Supplementary note: stepwise side-chain replacements in a nanobody facing a DeoR-like HTH domain protein from Bacillaceae

The target is a DeoR-like protein with an HTH domain, from Bacillaceae; the sequence used may be one domain of it.

Target sequence, numbered from its first residue: MIEEALKKTIRVLSLFEMLNNGEIIRKKEAAERFKVSEKTIHRDLKEINIYYSKYKYNTLVNSVAYNRVEKGYFLKVRNT

Starting nanobody, numbered sequentially from its first residue: QVQLQESGGGLVQAGGSLRLSCAASGRTDGINIMGWFRQAPGKEREFVAAVVLISGRTYNADSVKGRFTISRDNAKNTVSLQMNSLKPEDTAVYYCAAGQIGPRREGLYDYWGQGTQVTVSS

Folding the sequences together gives this model.
């Protein structure tokens, strides 16, 4: 099925879009939404963070960071 | 540590237009969202519009969709709200706000301006 072949790609792009839209990603909620494990979501977020750090996709992006108060991941912008 | 200054409020007739501006000054560490909220007399403050600075993605409340446009100016950490087809129910104090996450969520905005009055007469 086309959906199975594209499943990870669509999930990672969706998480990427959520981060760039200023949303917070909580691993449990994302895992339920995409029907994967929390470990899978965590790995996806680490890969997105590597993408930003390695390719400097946007010079204003610092990292994918964890917010302890909101208990989720967000796109941390660069301190200038 | 961050100061927000609104400008552009005033009195306008129904059907008219106004443009609000908001400038952020001071240390703007971690500001990624700037938005507008409004509060009419006797009502709770409500979301109007927001822009995510890194992406340019915008959000509008349903009540102003198609009439109000939020945009970021070329200047860093400055946003504008173009308000067209104004109605008496748009009368309120408009507040600029800034934060890191949650473009529609009032409680997640860390910094607030003092507000600017918009009055729409019939």
């Amino acid at each position: 099925m086309i959906e199975e072949a594209l499943k990870k790609t669509i999930r990672v792009l969706s998480l990427f879009e959520m981060l760039n839209n200023g949303e917070i990603i909580r691993k449990k909620e994302a895992a339920e939404r995409f029907k994967v494990s929390e470990k899978t979501i965590h790995r996806d977020l680490k890969e997105i963070n590597i993408y930003y750090s390695k390719y400097k996709y946007n010079t204003l992006v610092n990292s994918v960071a964890y917010n302890r108060v909101e208990k989720g991941y967000f796109l941390k912008v660069r301190n200038t | 540590q961050v100061q927000l200054q609104e400008s552009g409020g005033g009195l306008v007739q129904a059907g008219g237009s106004l443009r609000l501006s908001c400038a952020a000054s001071g240390r703007t560490d971690g500001i990624n969202i700037m938005g507008w909220f409004r509060q009419a007399p006797g009502k709770e403050r409500e979301f109007v519009a927001a822009v995510v600075l890194i992406s340019g993605r915008t959000y509008n409340a349903d009540s102003v969709k198609g009439r109000f446009t939020i945009s970021r100016d070329n200047a860093k950490n400055t946003v504008s709200l173009q308000m067209n087809s104004l109605k008496p129910e748009d009368t309120a104090v408009y507040y600029c706000a800034a934060g890191q996450i949650g473009p529609r969520r009032e409680g997640l905005y860390d910094y607030w301006g003092q507000g600017t009055q918009v009055t729409v007469s019939s």

Nothing here has been measured in a laboratory: the structures are modelled, and each effect is called from how confident a structure prediction model is in the interface it builds.

The first step takes the starting design as the template, meaning the best design so far, and combines Y59→R in CDR2 with P103→N in CDR3. In the template, the Y59 side chain hydrogen-bonds to the backbone of target N21, while P103 only grazes target N21 and G22. The pair is predicted to destabilize the complex, and the template is kept. The model does not place the new side chains reliably, so their contacts cannot be read. One plausible factor is that R59 gives up an aromatic ring for a flexible, charged chain, but the two replacements are not separated.

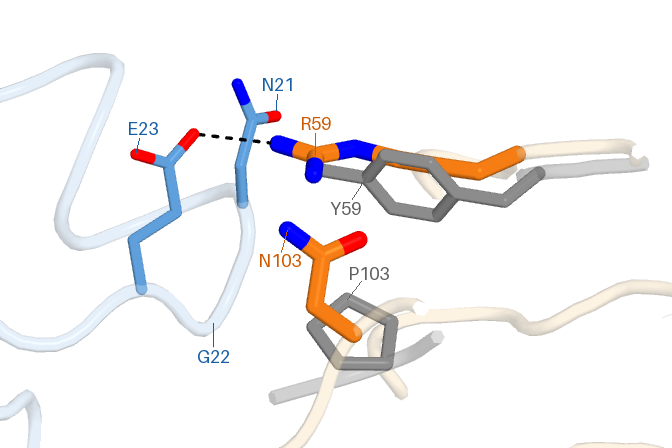
Close-up of Y59→R + P103→N, with the old side chains in gray, the new ones in orange and target residues N21, G22 and E23 in blue. These views use one predicted model apiece and draw its polar contacts as dashes; the text counts only contacts that most of the models share.

The second step joins R27→S in CDR1 to G102→H in CDR3. R27 has no lasting contact with the target. G102 pairs backbone to backbone with target G22 through a hydrogen bond. This combination is predicted to be strongly damaging, so the template does not change. No dependable placement emerges for S27 or H102. Histidine brings a sizeable ring to a position that had no side chain, which may disturb the close backbone pairing with G22.

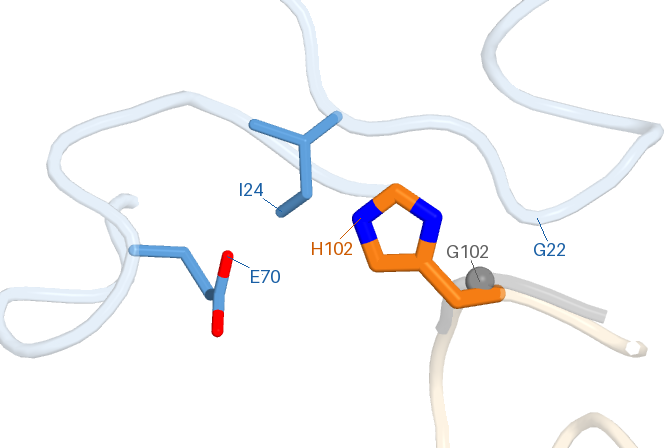
Close-up of G102→H, shown with target residues G22, I24 and E70.

The third step stays within CDR3: P103→K + R105→K. P103 touches target N21 and G22 only lightly, and R105 sits near target R26, a residue of the same charge. The outcome is expected to hurt badly, and the same template goes forward. The positions of both lysines remain uncertain in the model. Because R105→K keeps the positive charge, a change of charge at 105 cannot be the explanation; a likelier one is that K103 puts a long, charged chain where a compact, nonpolar proline had been.

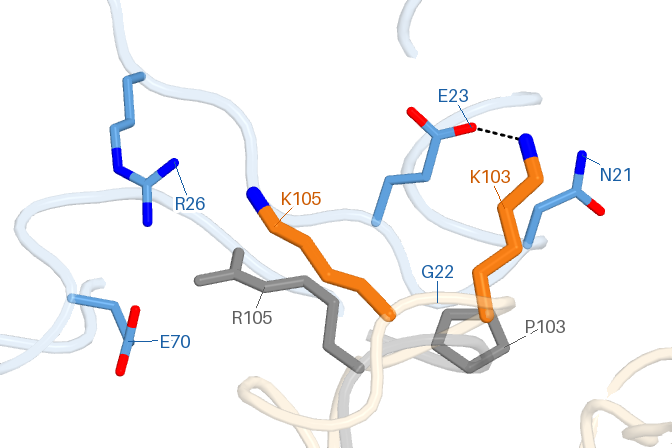
Close-up of P103→K + R105→K, shown with target residues N21, G22, E23, R26 and E70.

In the fourth step, I54→R in CDR2 is paired with R105→L in CDR3. I54 lies against target N58, L60, V61 and L75, a largely greasy patch, and R105 is again the residue near target R26. The pair is predicted to be severely harmful, and the template is retained. Neither new side chain settles into a pose that can be trusted. The probable difficulty is R54, since a charged side chain is poorly matched to a surface made mostly of leucine and valine, although R105→L may contribute.

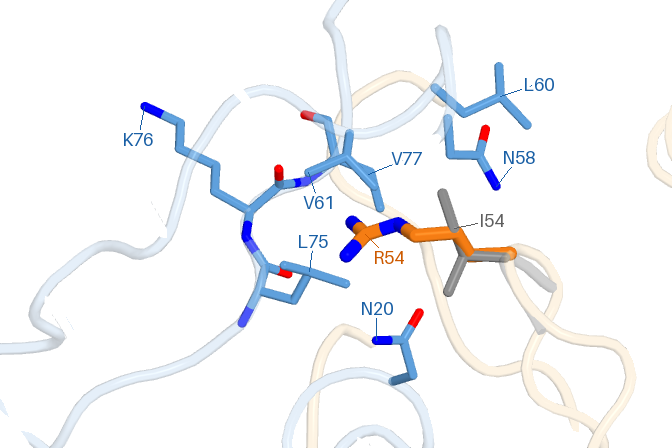
Close-up of I54→R, laid onto the template's pose, with target residues N20, N58, L60, V61, L75, K76 and V77.

The fifth step makes the replacements R27→Y in CDR1 and Q100→V in CDR3. R27 again has no lasting target contact, whereas Q100 rests on target F74. Together they are predicted to destabilize the complex strongly, leaving the template in place. The model gives no firm view of what Y27 or V100 touches. Valine is shorter than glutamine and lacks its polar amide, so it may cover F74 less well.

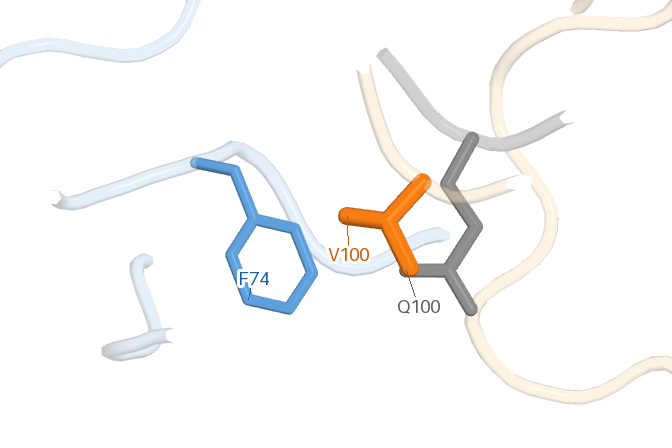
Close-up of Q100→V, shown with target residue F74.

The sixth step couples N32→F in CDR1 with L108→A in CDR3. N32 sits on target V77, and L108 lies against target E70. The result is predicted to be highly damaging, and the template stands. Contacts for F32 and A108 cannot be assigned with confidence. Alanine is much smaller than leucine, so it probably cannot fill the space beside E70; how much F32 adds to the loss is unknown.

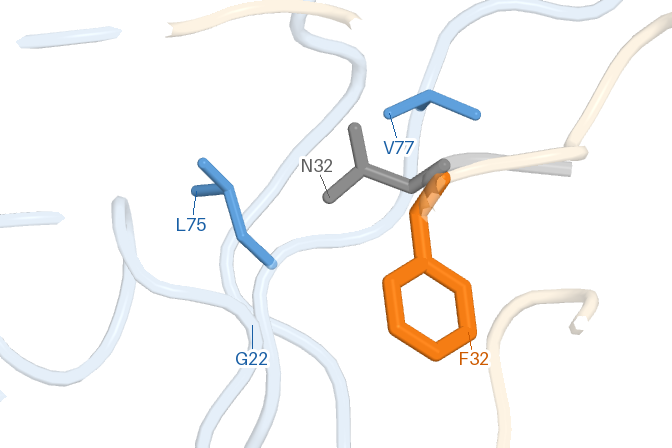
Close-up of N32→F, laid onto the template's pose, with target residues G22, L75 and V77.

The seventh step changes G30→L in CDR1 and V52→T in CDR2. G30 makes only slight contact with target V77, and V52 packs against target N21. The pair is expected to hurt, and the template is carried on unchanged. The modelled interface is too uncertain to show where L30 and T52 go. Threonine is close to valine in size but more polar, while L30 adds bulk where glycine had none; the added bulk is the larger change and may be the main cause.

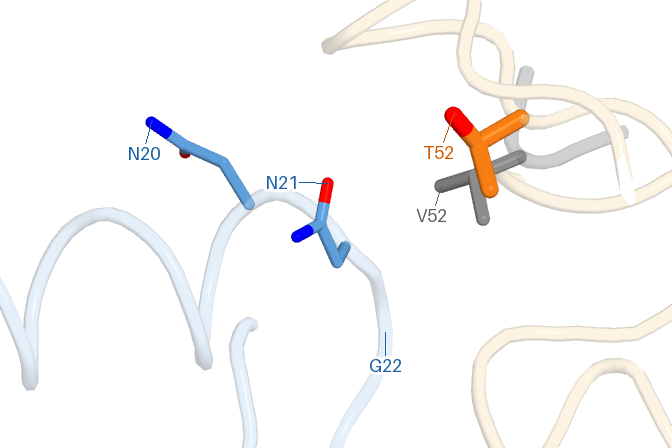
Close-up of V52→T, shown with target residues N20, N21 and G22.

The eighth step brings together R57→L in CDR2 and Q100→W in CDR3. R57 packs on target N21, and Q100 on target F74. The change is predicted to be harmful by a wide margin, so the template remains. Neither L57 nor W100 can be located reliably. A tryptophan might seem a natural partner for F74, yet aromatic character does not rescue this pair; one possible reason is that L57 loses the charge and polarity that suit R57 to a polar asparagine.

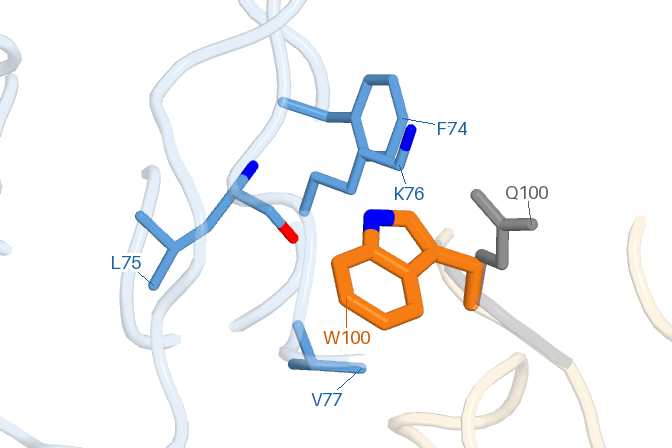
Close-up of Q100→W, laid onto the template's pose, with target residues F74, L75, K76 and V77.

The ninth step is G30→Y in CDR1 with R57→Q in CDR2. G30 brushes target V77, and R57 packs on target N21. The combination is predicted to be damaging, and the template is not replaced. The new contacts are left unresolved. Q57 is polar, unlike the leucine tried before it, but it is shorter than arginine and uncharged. Y30 adds a large ring at a glycine, and this crowding offers a simple, unproven explanation.

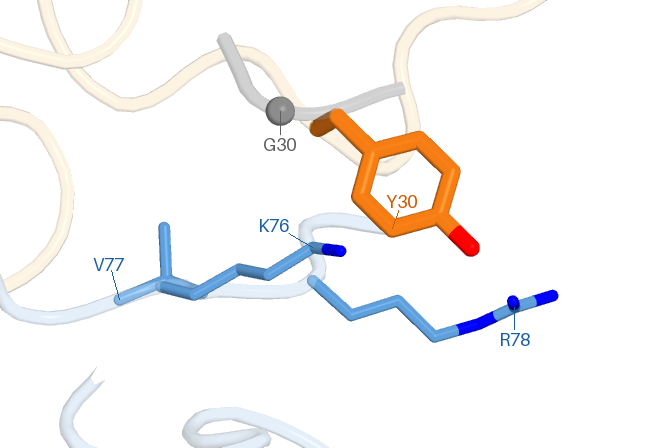
Close-up of G30→Y, shown with target residues K76, V77 and R78.

The tenth step combines V52→L in CDR2 and G102→V in CDR3. V52 packs on target N21, and G102 holds its backbone-to-backbone hydrogen bond with target G22. This is predicted to destabilize the complex severely, and the template is unchanged. L52 and V102 have no trustworthy placement. As with the histidine tried at 102, valine adds a side chain where glycine leaves room for the backbones to meet, which may be the costlier of the two changes.

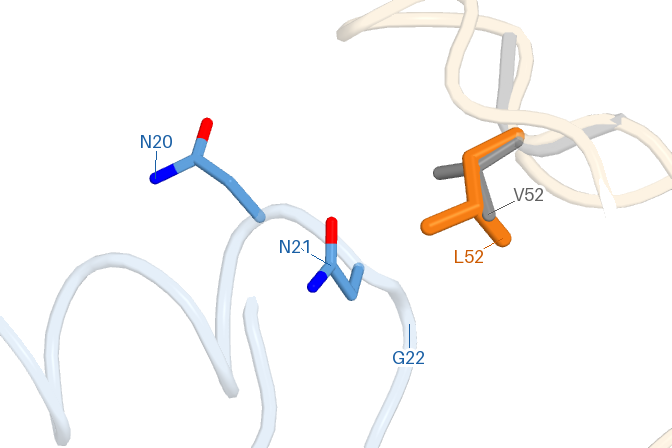
Close-up of V52→L, laid onto the template's pose, with target residues N20, N21 and G22.

The eleventh step replaces two CDR3 residues, I101→L + R105→Y. I101 lies on target F74, and R105 is close to target R26. The outcome is expected to be very harmful, and the template is kept. Once more the model does not commit to a position for either side chain. I101→L exchanges one greasy residue for another of the same size, so the larger chemical change is at 105, where tyrosine removes a charge; nothing in the contacts confirms that this is the cause.

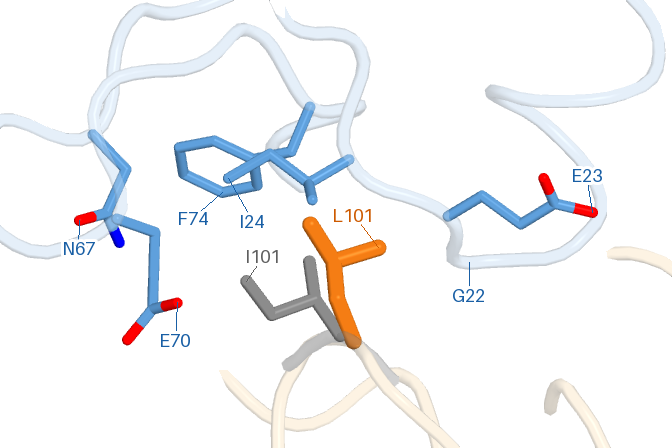
Close-up of I101→L, laid onto the template's pose, with target residues G22, E23, I24, N67, E70 and F74.

The twelfth step pairs T28→S in CDR1 with I54→V in CDR2. T28 has no lasting target contact, and I54 covers target N58, L60, V61 and L75. The pair is predicted to be advantageous, and the design carrying both S28 and V54 becomes the new template. S28 now lightly touches target N79 and T80. V54 still packs on L75, and its backbone hydrogen-bonds to N58, but its packing on L60 and V61 is gone. Valine keeps the greasy character of isoleucine in a smaller form; even so, the contacts do not clearly explain the gain or say which replacement brings it.

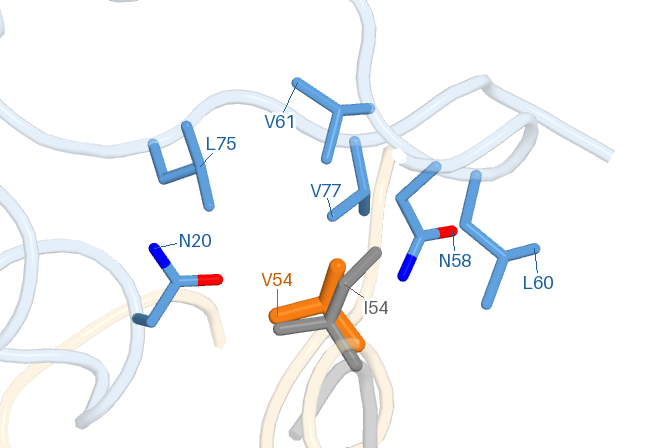
Close-up of I54→V, shown with target residues N20, N58, L60, V61, L75 and V77.

The thirteenth step, on this new template, puts G30→K and N32→R together in CDR1. The backbone of G30 hydrogen-bonds to target N79, and N32 packs on target V77. The pair is predicted to be profoundly damaging, so the template with S28 and V54 is retained. The contacts of K30 and R32 cannot be made out. Both replacements swap a small residue for a long one, as the earlier replacements at 30 and 32 also did, and lack of room is a reasonable guess.

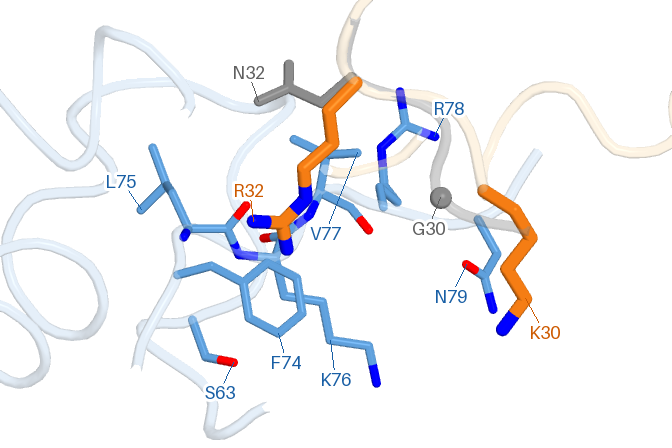
Close-up of G30→K + N32→R, laid onto the template's pose, with target residues S63, F74, L75, K76, V77, R78 and N79.

The fourteenth step makes D29→N in CDR1 and S55→N in CDR2. D29 only skims target N79, while the S55 side chain hydrogen-bonds to the backbone of target N20 and packs on that residue. The pair is predicted to be tolerated, with about the same result as before, and the template is not updated. N29 still only skims N79. N55 keeps the bond to the N20 backbone and adds one to N21. Elsewhere, the S28 backbone gains a hydrogen bond to T80, but Y59 loses its bond to the N21 backbone. Serine and asparagine are both small and polar, which fits the neutral outcome, and the gains and losses may offset each other.

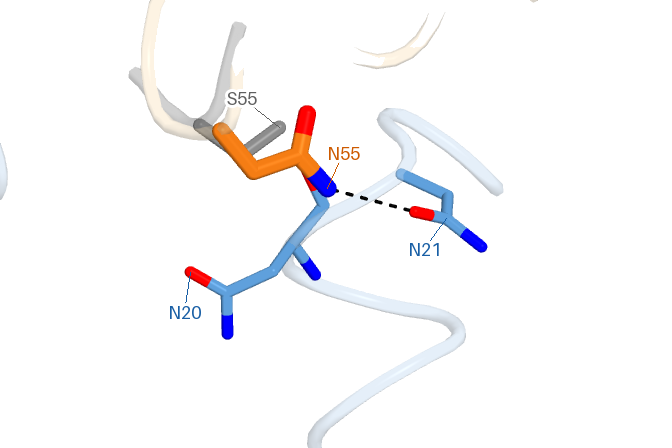
Close-up of S55→N, shown with target residues N20 and N21.

The fifteenth step applies V54→I in CDR2 and I101→F in CDR3. In the template, the V54 backbone hydrogen-bonds to target N58 and its side chain packs on L75; I101 rests on target I24, E70 and F74. The pair is predicted to stabilize the complex by a large margin, and the design with S28, I54 and F101 becomes the template. I54 again spreads over N58, L60 and V61, and now V77 as well. F101 keeps the three contacts of I101 and adds N67. Larger greasy and aromatic surfaces against this patch probably help, but the two replacements arrive together and their shares cannot be told apart.

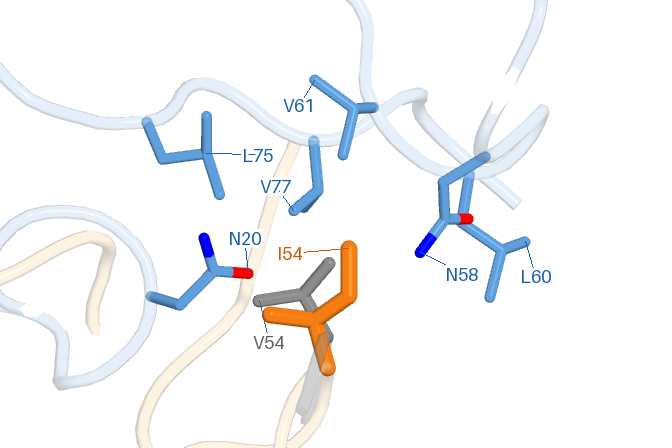
Close-up of V54→I, shown with target residues N20, N58, L60, V61, L75 and V77.

The sixteenth step sets Y59→H in CDR2 beside Q100→F in CDR3. The Y59 side chain hydrogen-bonds to the backbone of target N21, and Q100 packs on target F74. The change is predicted to be harmful, and the template is carried forward as it was. H59 keeps the bond to the N21 backbone and also packs on N21, R57 gains a hydrogen bond to N21, and P103 now packs on G22. F100, by contrast, has only marginal contact with F74. That weakened contact may matter, though the gains elsewhere mean the contact pattern does not fully account for the loss.

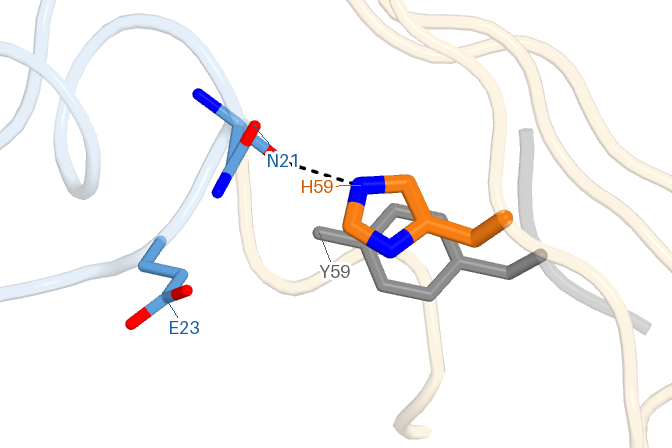
Close-up of Y59→H, shown with target residues N21 and E23.

The seventeenth step alters two CDR2 residues, V52→I + Y59→V. V52 packs on target N21 and G22, and Y59 supplies its side-chain hydrogen bond to the N21 backbone. The pair is expected to hurt, and the template does not move. I52 keeps both of V52's contacts, but V59 scarcely reaches N21. R57 shifts its packing from N21 to N20, while gaining a hydrogen bond to N21 and a salt bridge with target E17. Valine has no polar group in its side chain to replace the lost tyrosine bond, a likely weakness that the new R57 contacts do not appear to offset.

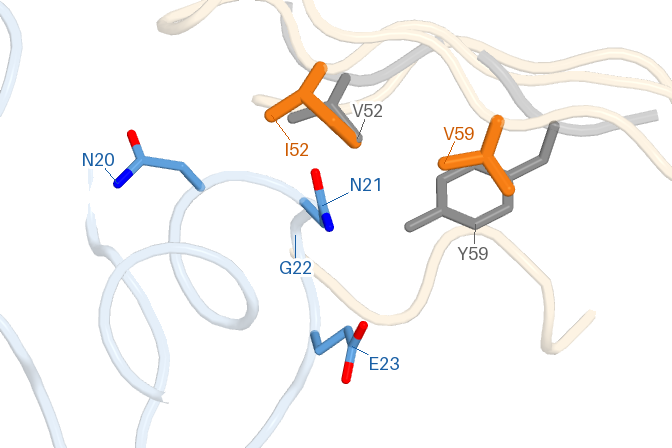
Close-up of V52→I + Y59→V, shown with target residues N20, N21, G22 and E23.

The eighteenth step introduces serine twice, Y59→S in CDR2 and Q100→S in CDR3. Y59 bonds to the N21 backbone of the target, and Q100 packs on target F74. The pair is predicted to be gravely damaging, and the template stays. S59 has no lasting contact with the target, S100 hardly meets F74, V52 loses its packing on G22, and the nanobody shifts on the target's surface. Serine is polar but probably too small to span the distances that tyrosine and glutamine cover.

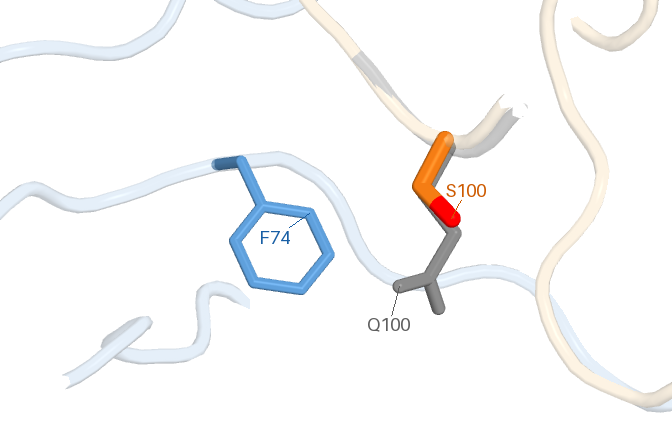
Close-up of Q100→S, shown with target residue F74.

The best design overall is therefore the template with S28, I54 and F101. It differs from the starting nanobody only by T28→S and I101→F, since position 54 goes to valine and back, and it is predicted to be far better than the start. In its confidently modelled interface, S28 hydrogen-bonds to T80 through both its side chain and the T80 backbone, and R105, still near R26, also forms a salt bridge with E70.

Sequence of the best design: QVQLQESGGGLVQAGGSLRLSCAASGRSDGINIMGWFRQAPGKEREFVAAVVLISGRTYNADSVKGRFTISRDNAKNTVSLQMNSLKPEDTAVYYCAAGQFGPRREGLYDYWGQGTQVTVSS

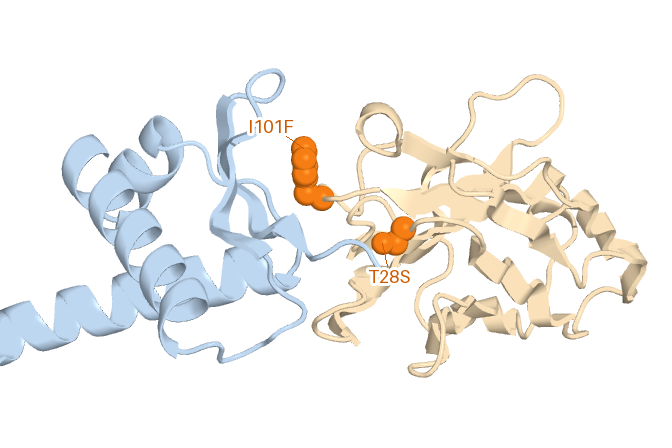
The whole final complex, with the target in pale blue, the binder in pale orange and the side chains that differ from the start as orange spheres.

Taken together, the predictions favor a binder that meets this target with greasy side chains at its center and polar ones around them. Position 54 wants an uncharged, greasy residue for the patch formed by L60, V61, L75 and V77: isoleucine and valine both appear in improved designs, whereas the design with arginine there falls sharply. Position 101 favors phenylalanine, which reaches I24, N67, E70 and F74, although its benefit is never separated from that of I54. L108 appears worth keeping beside E70, as the one design with alanine there does much worse. Near N20 and N21, the predictions favor V52, a small polar residue at 55 (serine or asparagine), R57, and a tyrosine at 59 to bond with the N21 backbone; arginine, histidine, valine and serine at 59 all come with losses. Q100 is also best left alone, since valine, tryptophan, phenylalanine and serine each accompany a decline, so aromatic bulk facing F74 is no sure gain. The glycines at 30 and 102 bring their backbones close to N79 and G22, and every larger residue tried at either place comes with a loss. N32 and R105 are likewise favored as they are, the latter perhaps because it can pair with E70 despite lying near R26. What to avoid, then, is charge on the greasy patch, side chains at the two glycines, and shortened residues where tyrosine, glutamine or leucine make contact. Since every step joins two replacements, these remain leanings for single positions, and testing each replacement alone would sharpen them.